Designing a helical minibinder for a Burkholderia LacI family regulator

How does a binder hold a surface where arginines and lysines surround a few small polar and hydrophobic residues? Charged groups offer salt bridges but are readily satisfied by water, while hydrogen bonds and close packing demand precise geometry. This site, on a LacI family transcriptional regulator from the Burkholderia cepacia complex, presented that mixture across its helices and loops.

Target sequence: MKSKHDHVTSELGGSDLLPMPERPAYMAAPWFAALCVEIQRANVTAVAARMGVSRVNLSLFVHGKGEYRVGGRAKPNLMEARYRRAFKQIVCPHTAAVVEVDDCRVIALRPAPTHNPLQLAHWQCCQRCPYRPK

Starting binder: DDDDDDEDARKLFEEIMDGAVLIEEALDEDDDDIDIEKLEKVIKKLLKFAKKAGLDKYIKQVKKIKKKLEKGDKDVVDELLEILDDVWEIYED

Predicted starting complex, target first:
């Protein structure tokens, strides 16, 4: 059992591994937990590529190290924006279901599906949706 | 038993990665004000690290990036970040 990446992902929830009492505030956010789940499902390299960010940056962010530590100079809100563009799950106003934004892009950006009444209704809702990709 | 050399390389590696985070952050914002001095410092530290670690392939790439930066080529940041991802994979652990 050599400790490499696999052990890091299984220990992300262990705040008792930190000697400091302070965790960066962004780690409490639900989107951070969702990001960690995506990394556990795949790996840091794949998730970083999907988010359009270097693996180094994402790895430091997930562990709260370097400039992401409490008092550091990095801005977690920029990583939030990267995550939301790549992975954001929303409650779809039309279906009331939790969906990924990539699925919304497929639906919202296609031509109006005038031949299918159910798809047209969904598409029309997407044109007014605050989550519509631009 | 060369703890000092390993610790120096580790500290240099961490400084490089911290600098890269801030540079990548500046790219996501309006990059009219990319701090060239910070970028040059990261490149200098990366060159020093690559020489210490014996990464000859990356020494050549970093020198090319340094010359491009002197000409004002903005694409150097993307090239730098790719090198840092490669170096991270080699030095991970």
């Amino acid at each position: 059992m050599k400790s490499k990446h696999d052990h890091v992902t299984s220990e992300l929830g262990g705040s008792d591994l930190l000697p400091m009492p302070e965790r960066p505030a962004y780690m409490a956010a639900p989107w951070f937990a969702a990001l960690c789940v995506e990394i556990q499902r795949a790996n840091v390299t794949a998730v970083a590529a999907r988010m359009g960010v270097s693996r180094v940056n994402l790895s430091l962010f997930v562990h709260g190290k370097g400039e992401y530590r409490v008092g550091g100079r990095a801005k977690p809100n920029l990583m939030e924006a990267r995550y939301r563009r790549a992975f954001k799950q929303i409650v779809c106003p039309h279906t009331a279901a939790v969906v990924e934004v990539d699925d919304c892009r497929v639906i919202a950006l296609r031509p109006a599906p005038t031949h299918n009444p159910l798809q047209l209704a969904h598409w029309q809702c997407c044109q007014r949706c605050p989550y519509r990709p631009k | 038993d060369d703890d000092d050399d390993d610790e120096d390389a580790r500290k240099l590696f961490e400084e490089i990665m911290d600098g890269a985070v801030l540079i990548e952050e500046a790219l996501d914002e309006d990059d009219d004000d990319i701090d060239i001095e910070k970028l040059e410092k990261v490149i200098k530290k990366l060159l020093k690290f690559a020489k210490k670690a014996g990464l000859d392939k990356y020494i050549k790439q970093v020198k090319k990036i340094k010359k491009k930066l002197e000409k004002g080529d903005k694409d150097v940041v993307d090239e730098l970040l790719e090198i840092l991802d490669d170096v991270w994979e080699i030095y991970e652990d």

The acidic, 93-residue binder met the target through its first and fourth helices. Each round mutated the best design so far, called the baseline, and was compared with it. All structures and binding outcomes here came from computer prediction, not from experiment.

Round 1. D18I ranked lower than the starting design. The binder's Asp18, on helix 1, had rested against target Gly66 and Glu67, close to a like charge. Isoleucine removed that charge but gave no reliable binding pose, so neutrality alone was apparently not enough beside this loop.

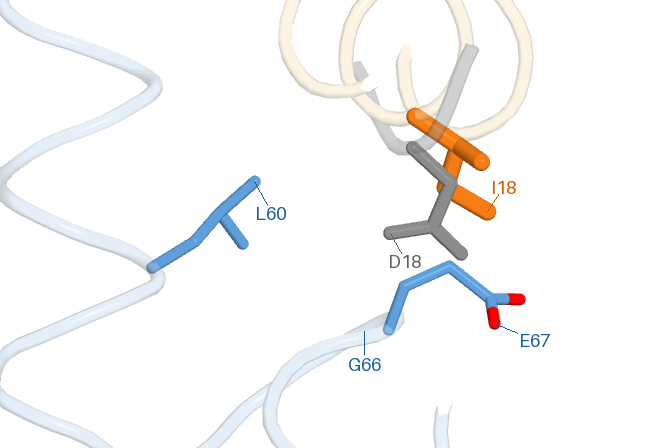
D18I near target Leu60, Gly66 and Glu67, with the old side chain gray, the new one orange and target residues blue. Only one of the repeated predictions is pictured each time, with dashes for its possible hydrogen bonds; the description keeps to bonds found in a majority of the models.

Round 2. V21T with E29W was predicted to impair binding. On helix 1, Val21 had touched target Asn57 and Tyr68, while Glu29 paired with target Lys75 and lay against Leu78. The variant could not be placed with confidence. Either a hydroxyl at a hydrophobic contact or the loss of an acid could have been responsible.

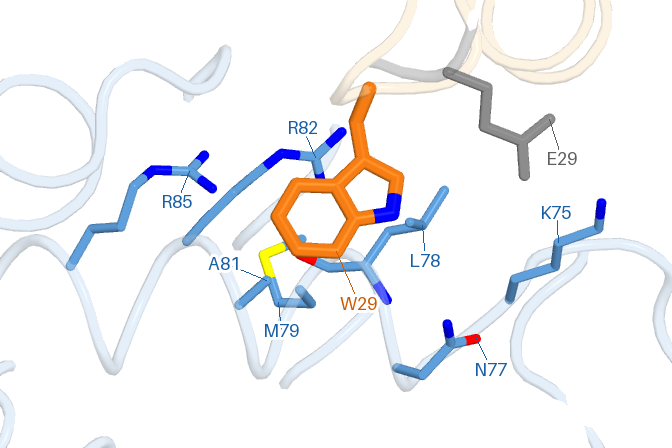
E29W, overlaid on the earlier design's pose, near target Lys75, Leu78 and Arg82.

Round 3. With D28E and W88Y, predicted affinity increased, and both entered the baseline. Asp28 had formed a salt bridge with target Arg82; the longer glutamate reached Arg85 as well. On helix 4, Tyr88 kept tryptophan's contacts with target Val56 and Ser59. The extra reach was a plausible explanation, though neither mutation was tested alone.

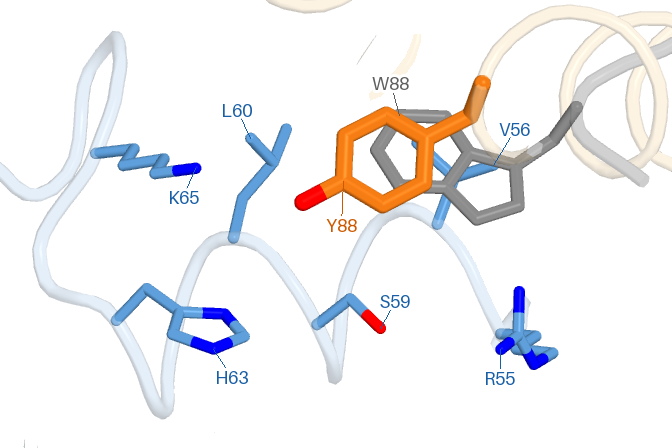
W88Y beside target Val56, Ser59 and Leu60.

Round 4. E24I ranked far lower. The binder's Glu24, on helix 1, had nestled against target Val53, Ser54 and Asn57, hydrogen bonding to the latter two and to the Ser54 backbone. An isoleucine side chain cannot make such bonds, which probably explained why no convincing pose emerged.

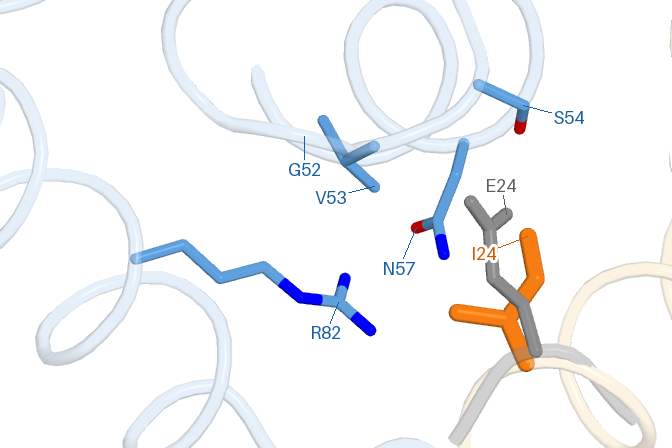
E24I, overlaid on the earlier design's pose, near target Val53, Ser54 and Asn57.

Round 5. D85T sharply decreased predicted affinity. Asp85, on helix 4, had leaned against target Arg55 and formed a salt bridge with it. Threonine left the binder's placement uncertain. Besides removing the charge, it added a branch next to the backbone, which may have fitted poorly here.

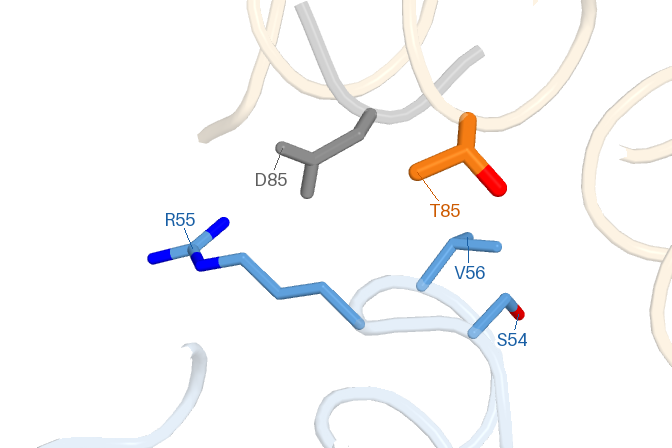
D85T beside target Ser54, Arg55 and Val56.

Round 6. E24Y was predicted to impair binding severely, with no dependable pose. Tyrosine can hydrogen bond, but one hydroxyl on a rigid ring was probably a poor substitute for the carboxylate that had engaged target Ser54 and Asn57.

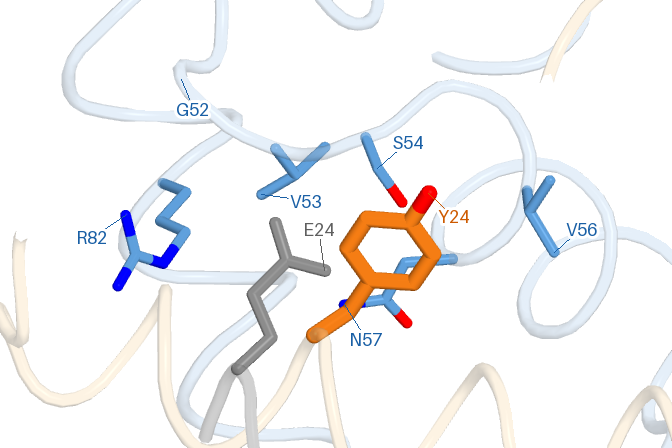
E24Y near target Val53, Ser54, Asn57 and Arg82.

Round 7. L84V ranked far higher and became the baseline. Both side chains at this helix 4 position only grazed target Val56, so direct contact did not explain the gain. Nearby, the binder's Asp85 gained a hydrogen bond to the Val56 backbone, and Glu92 replaced Glu89 in a salt bridge with target Arg55. The smaller residue may have let the helix settle differently.

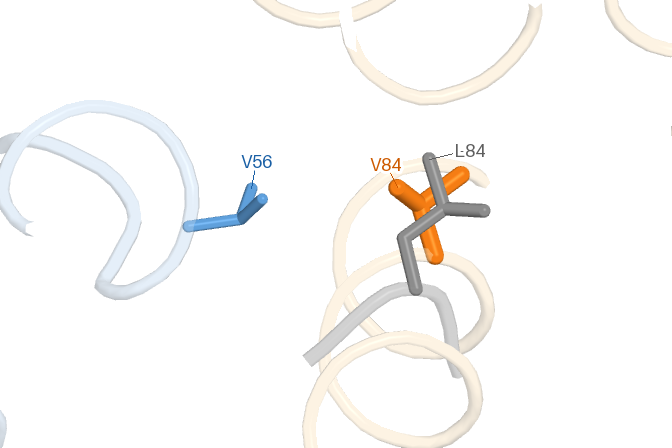
L84V next to target Val56.

Round 8. D18Y was predicted to improve binding and was carried forward. Aspartate had hydrogen bonded to the backbone of target Glu67 while sitting near its negative side chain. Tyrosine gave up that bond, removed the repulsion and lay against both Glu67 and Arg73. A flat ring suits the long side chains of these residues, perhaps providing what isoleucine had not.

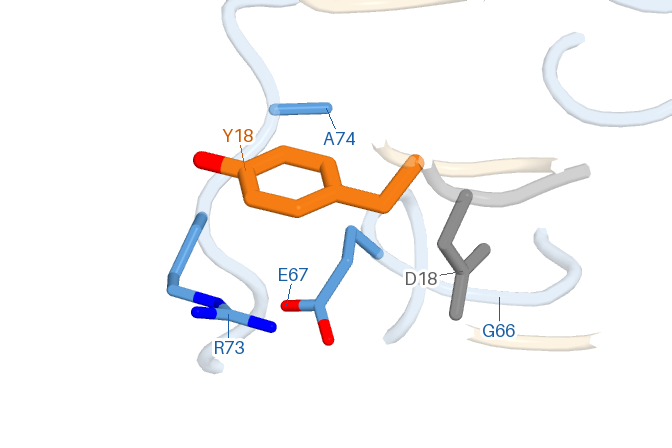
D18Y among target Gly66, Glu67, Arg73 and Ala74.

Round 9. Predicted affinity decreased with A9L and Y18G. Binder position 9 made no consistent target contact as alanine or leucine. Glycine at 18 lost the ring's contact with target Arg73 and only brushed Glu67. That loss was the likelier cause, although this pair could not establish it.

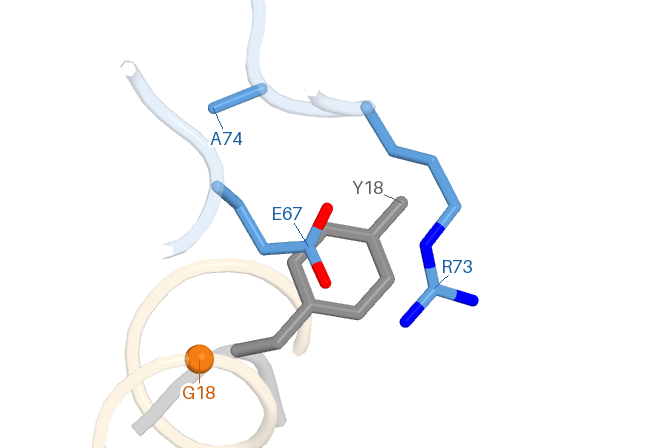
Y18G near target Glu67, Arg73 and Ala74.

Round 10. V21L combined with D85W ranked far lower. The binder's Val21 had contacted target Tyr68, and Asp85 had paired with Arg55 while touching Val56. Both replacements were larger, and the complex had no trustworthy pose. Crowding was plausible at either position.

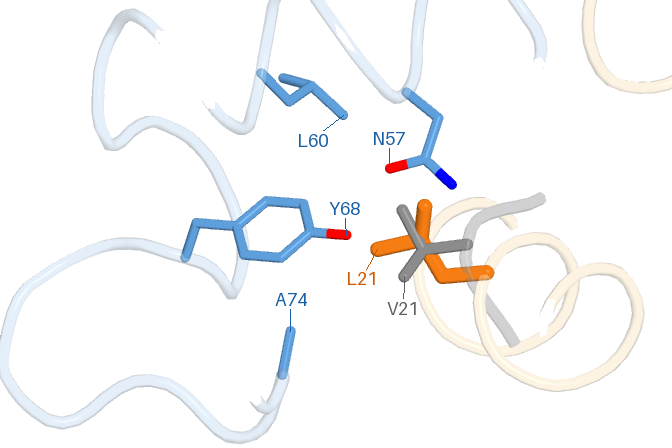
V21L among target Asn57, Leu60, Tyr68 and Ala74.

Round 11. M17A was predicted to impair binding. Methionine and alanine at this helix 1 position both made only glancing contact with target Val56 and Leu60. Across the interface, however, the binder's Asp85 and Glu89 lost their salt bridges to target Arg55, and Asp85 shifted toward Ser54. Methionine may have supported the binder's positioning indirectly.

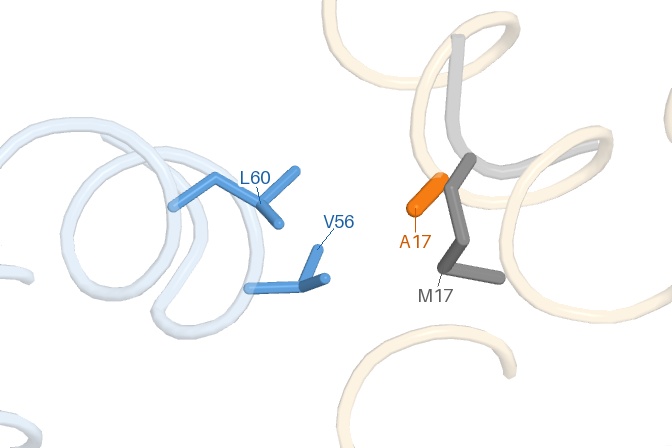
M17A near target Val56 and Leu60.

Round 12. E92M left predicted affinity essentially unchanged, and the baseline kept its glutamate. Near the end of helix 4, Glu92 had formed a salt bridge with target Lys65, whereas methionine found no steady partner. That peripheral charge pair apparently contributed little.

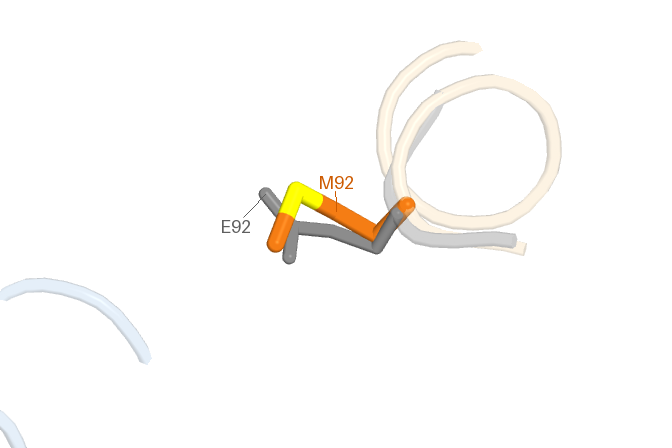
E92M, with the old binder overlaid on the new pose and no target residue close enough to draw.

Round 13. Y18G together with E92M ranked lower. Again, the binder lost its ring against target Glu67 and Arg73, along with the bridge to Lys65. Because E92M alone had made little difference, this pointed to the missing tyrosine. Glycine's tendency to destabilize helices may have added to the cost.

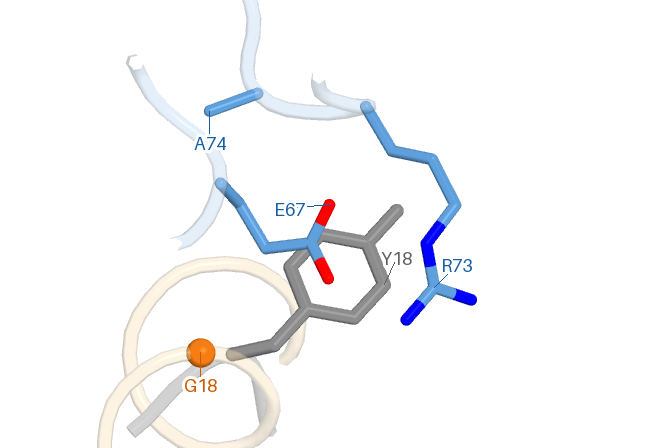
Y18G beside target Glu67, Arg73 and Ala74.

Round 14. E24F and E29R together greatly decreased predicted affinity, leaving no credible pose. Phenylalanine could not reproduce Glu24's hydrogen bonds to target Ser54 and Asn57, and arginine put a positive charge where Glu29 had paired with target Lys75. Given the earlier results at position 24, E24F might have been enough, so the cost of E29R remained unknown.

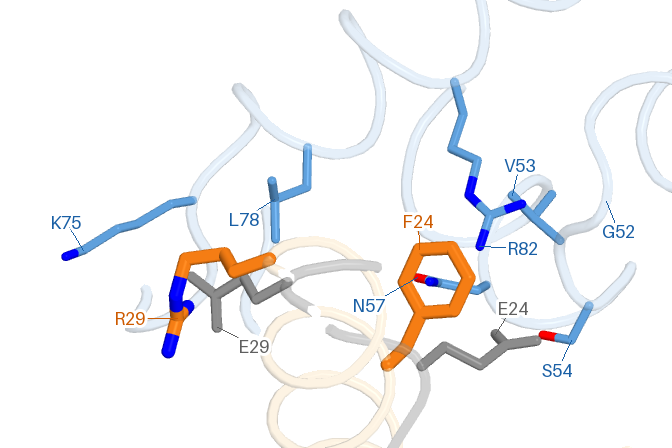
E24F and E29R with target Ser54, Asn57, Lys75, Leu78 and Arg82.

Round 15. Y18H ranked lower. The binder's histidine touched target Glu67 and Arg73, just as tyrosine had, so the contacts did not explain the difference. Its smaller, more polar ring may have covered them less effectively.

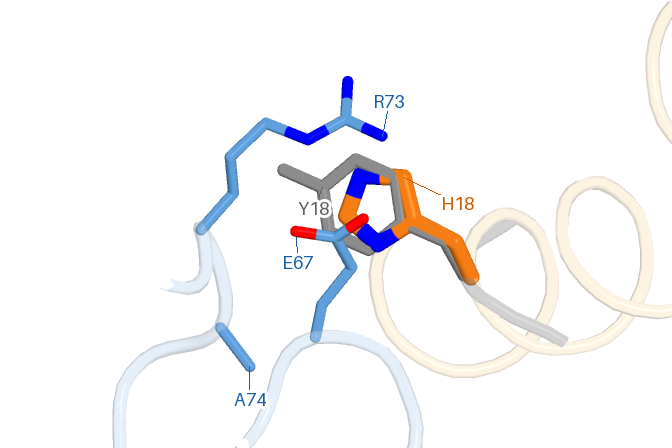
Y18H against target Glu67, Arg73 and Ala74.

Round 16. D8R with D85S was predicted to improve binding, and both were kept. Binder position 8 had no steady target contact before or after. Ser85 gave up aspartate's salt bridge but touched target Arg55 and Val56 and hydrogen bonded to the Val56 backbone. Meanwhile, the binder's Glu82 paired with Arg55, and Leu81 met target Ser54. A small, unbranched residue may have allowed a closer fit, though a contribution from D8R could not be excluded.

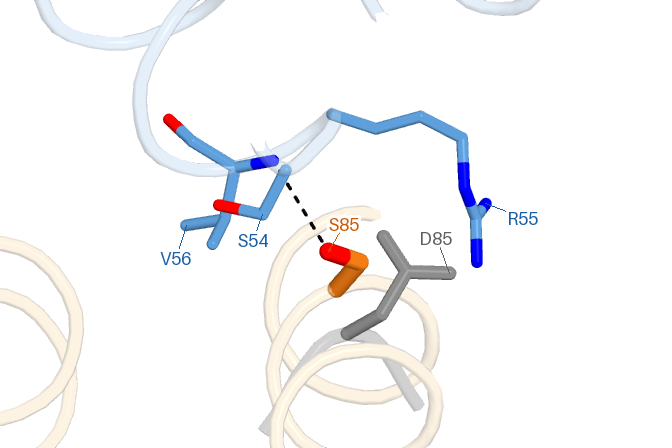
D85S beside target Ser54, Arg55 and Val56.

This last baseline was the best design overall, carrying D8R, D18Y, D28E, L84V, D85S and W88Y. It ranked far higher than the start, and its interface was predicted with confidence.

Final binder: DDDDDDERARKLFEEIMYGAVLIEEALEEDDDDIDIEKLEKVIKKLLKFAKKAGLDKYIKQVKKIKKKLEKGDKDVVDELLEIVSDVYEIYED

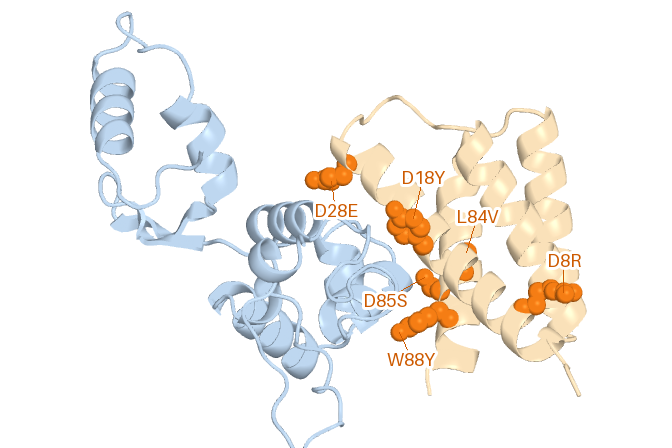
The final complex, with the target pale blue, the binder pale orange and side chains that differ from the start shown as orange spheres.

On the binder's first helix, the predictions favored glutamate at 24, hydrogen bonding to target Ser54 and Asn57; every hydrophobic or aromatic replacement tried ranked far lower. They preferred tyrosine at 18, against target Glu67 and Arg73, to aspartate, histidine or glycine, and isoleucine also fared poorly. Methionine outranked alanine at 17. The best design also had Val21 against target Tyr68, Glu28 reaching Arg82 and Arg85, and Glu29 paired with Lys75, although these positions were only changed alongside others.

On the fourth helix, the predictions favored valine over leucine at 84 and a small, unbranched polar residue at 85, next to target Arg55 and Val56. Threonine there ranked far lower, as did a variant containing tryptophan. The binder's Tyr88 covered target Val56, Ser59 and Leu60, while its Glu82, Asp86 and Glu89 supplied negative charge around Arg55; the acid at 92 appeared dispensable. Overall, the predictions favored acids facing the target's basic patches and a tyrosine beside its Glu67 loop, and argued against removing the carboxylate at binder position 24 or crowding position 85.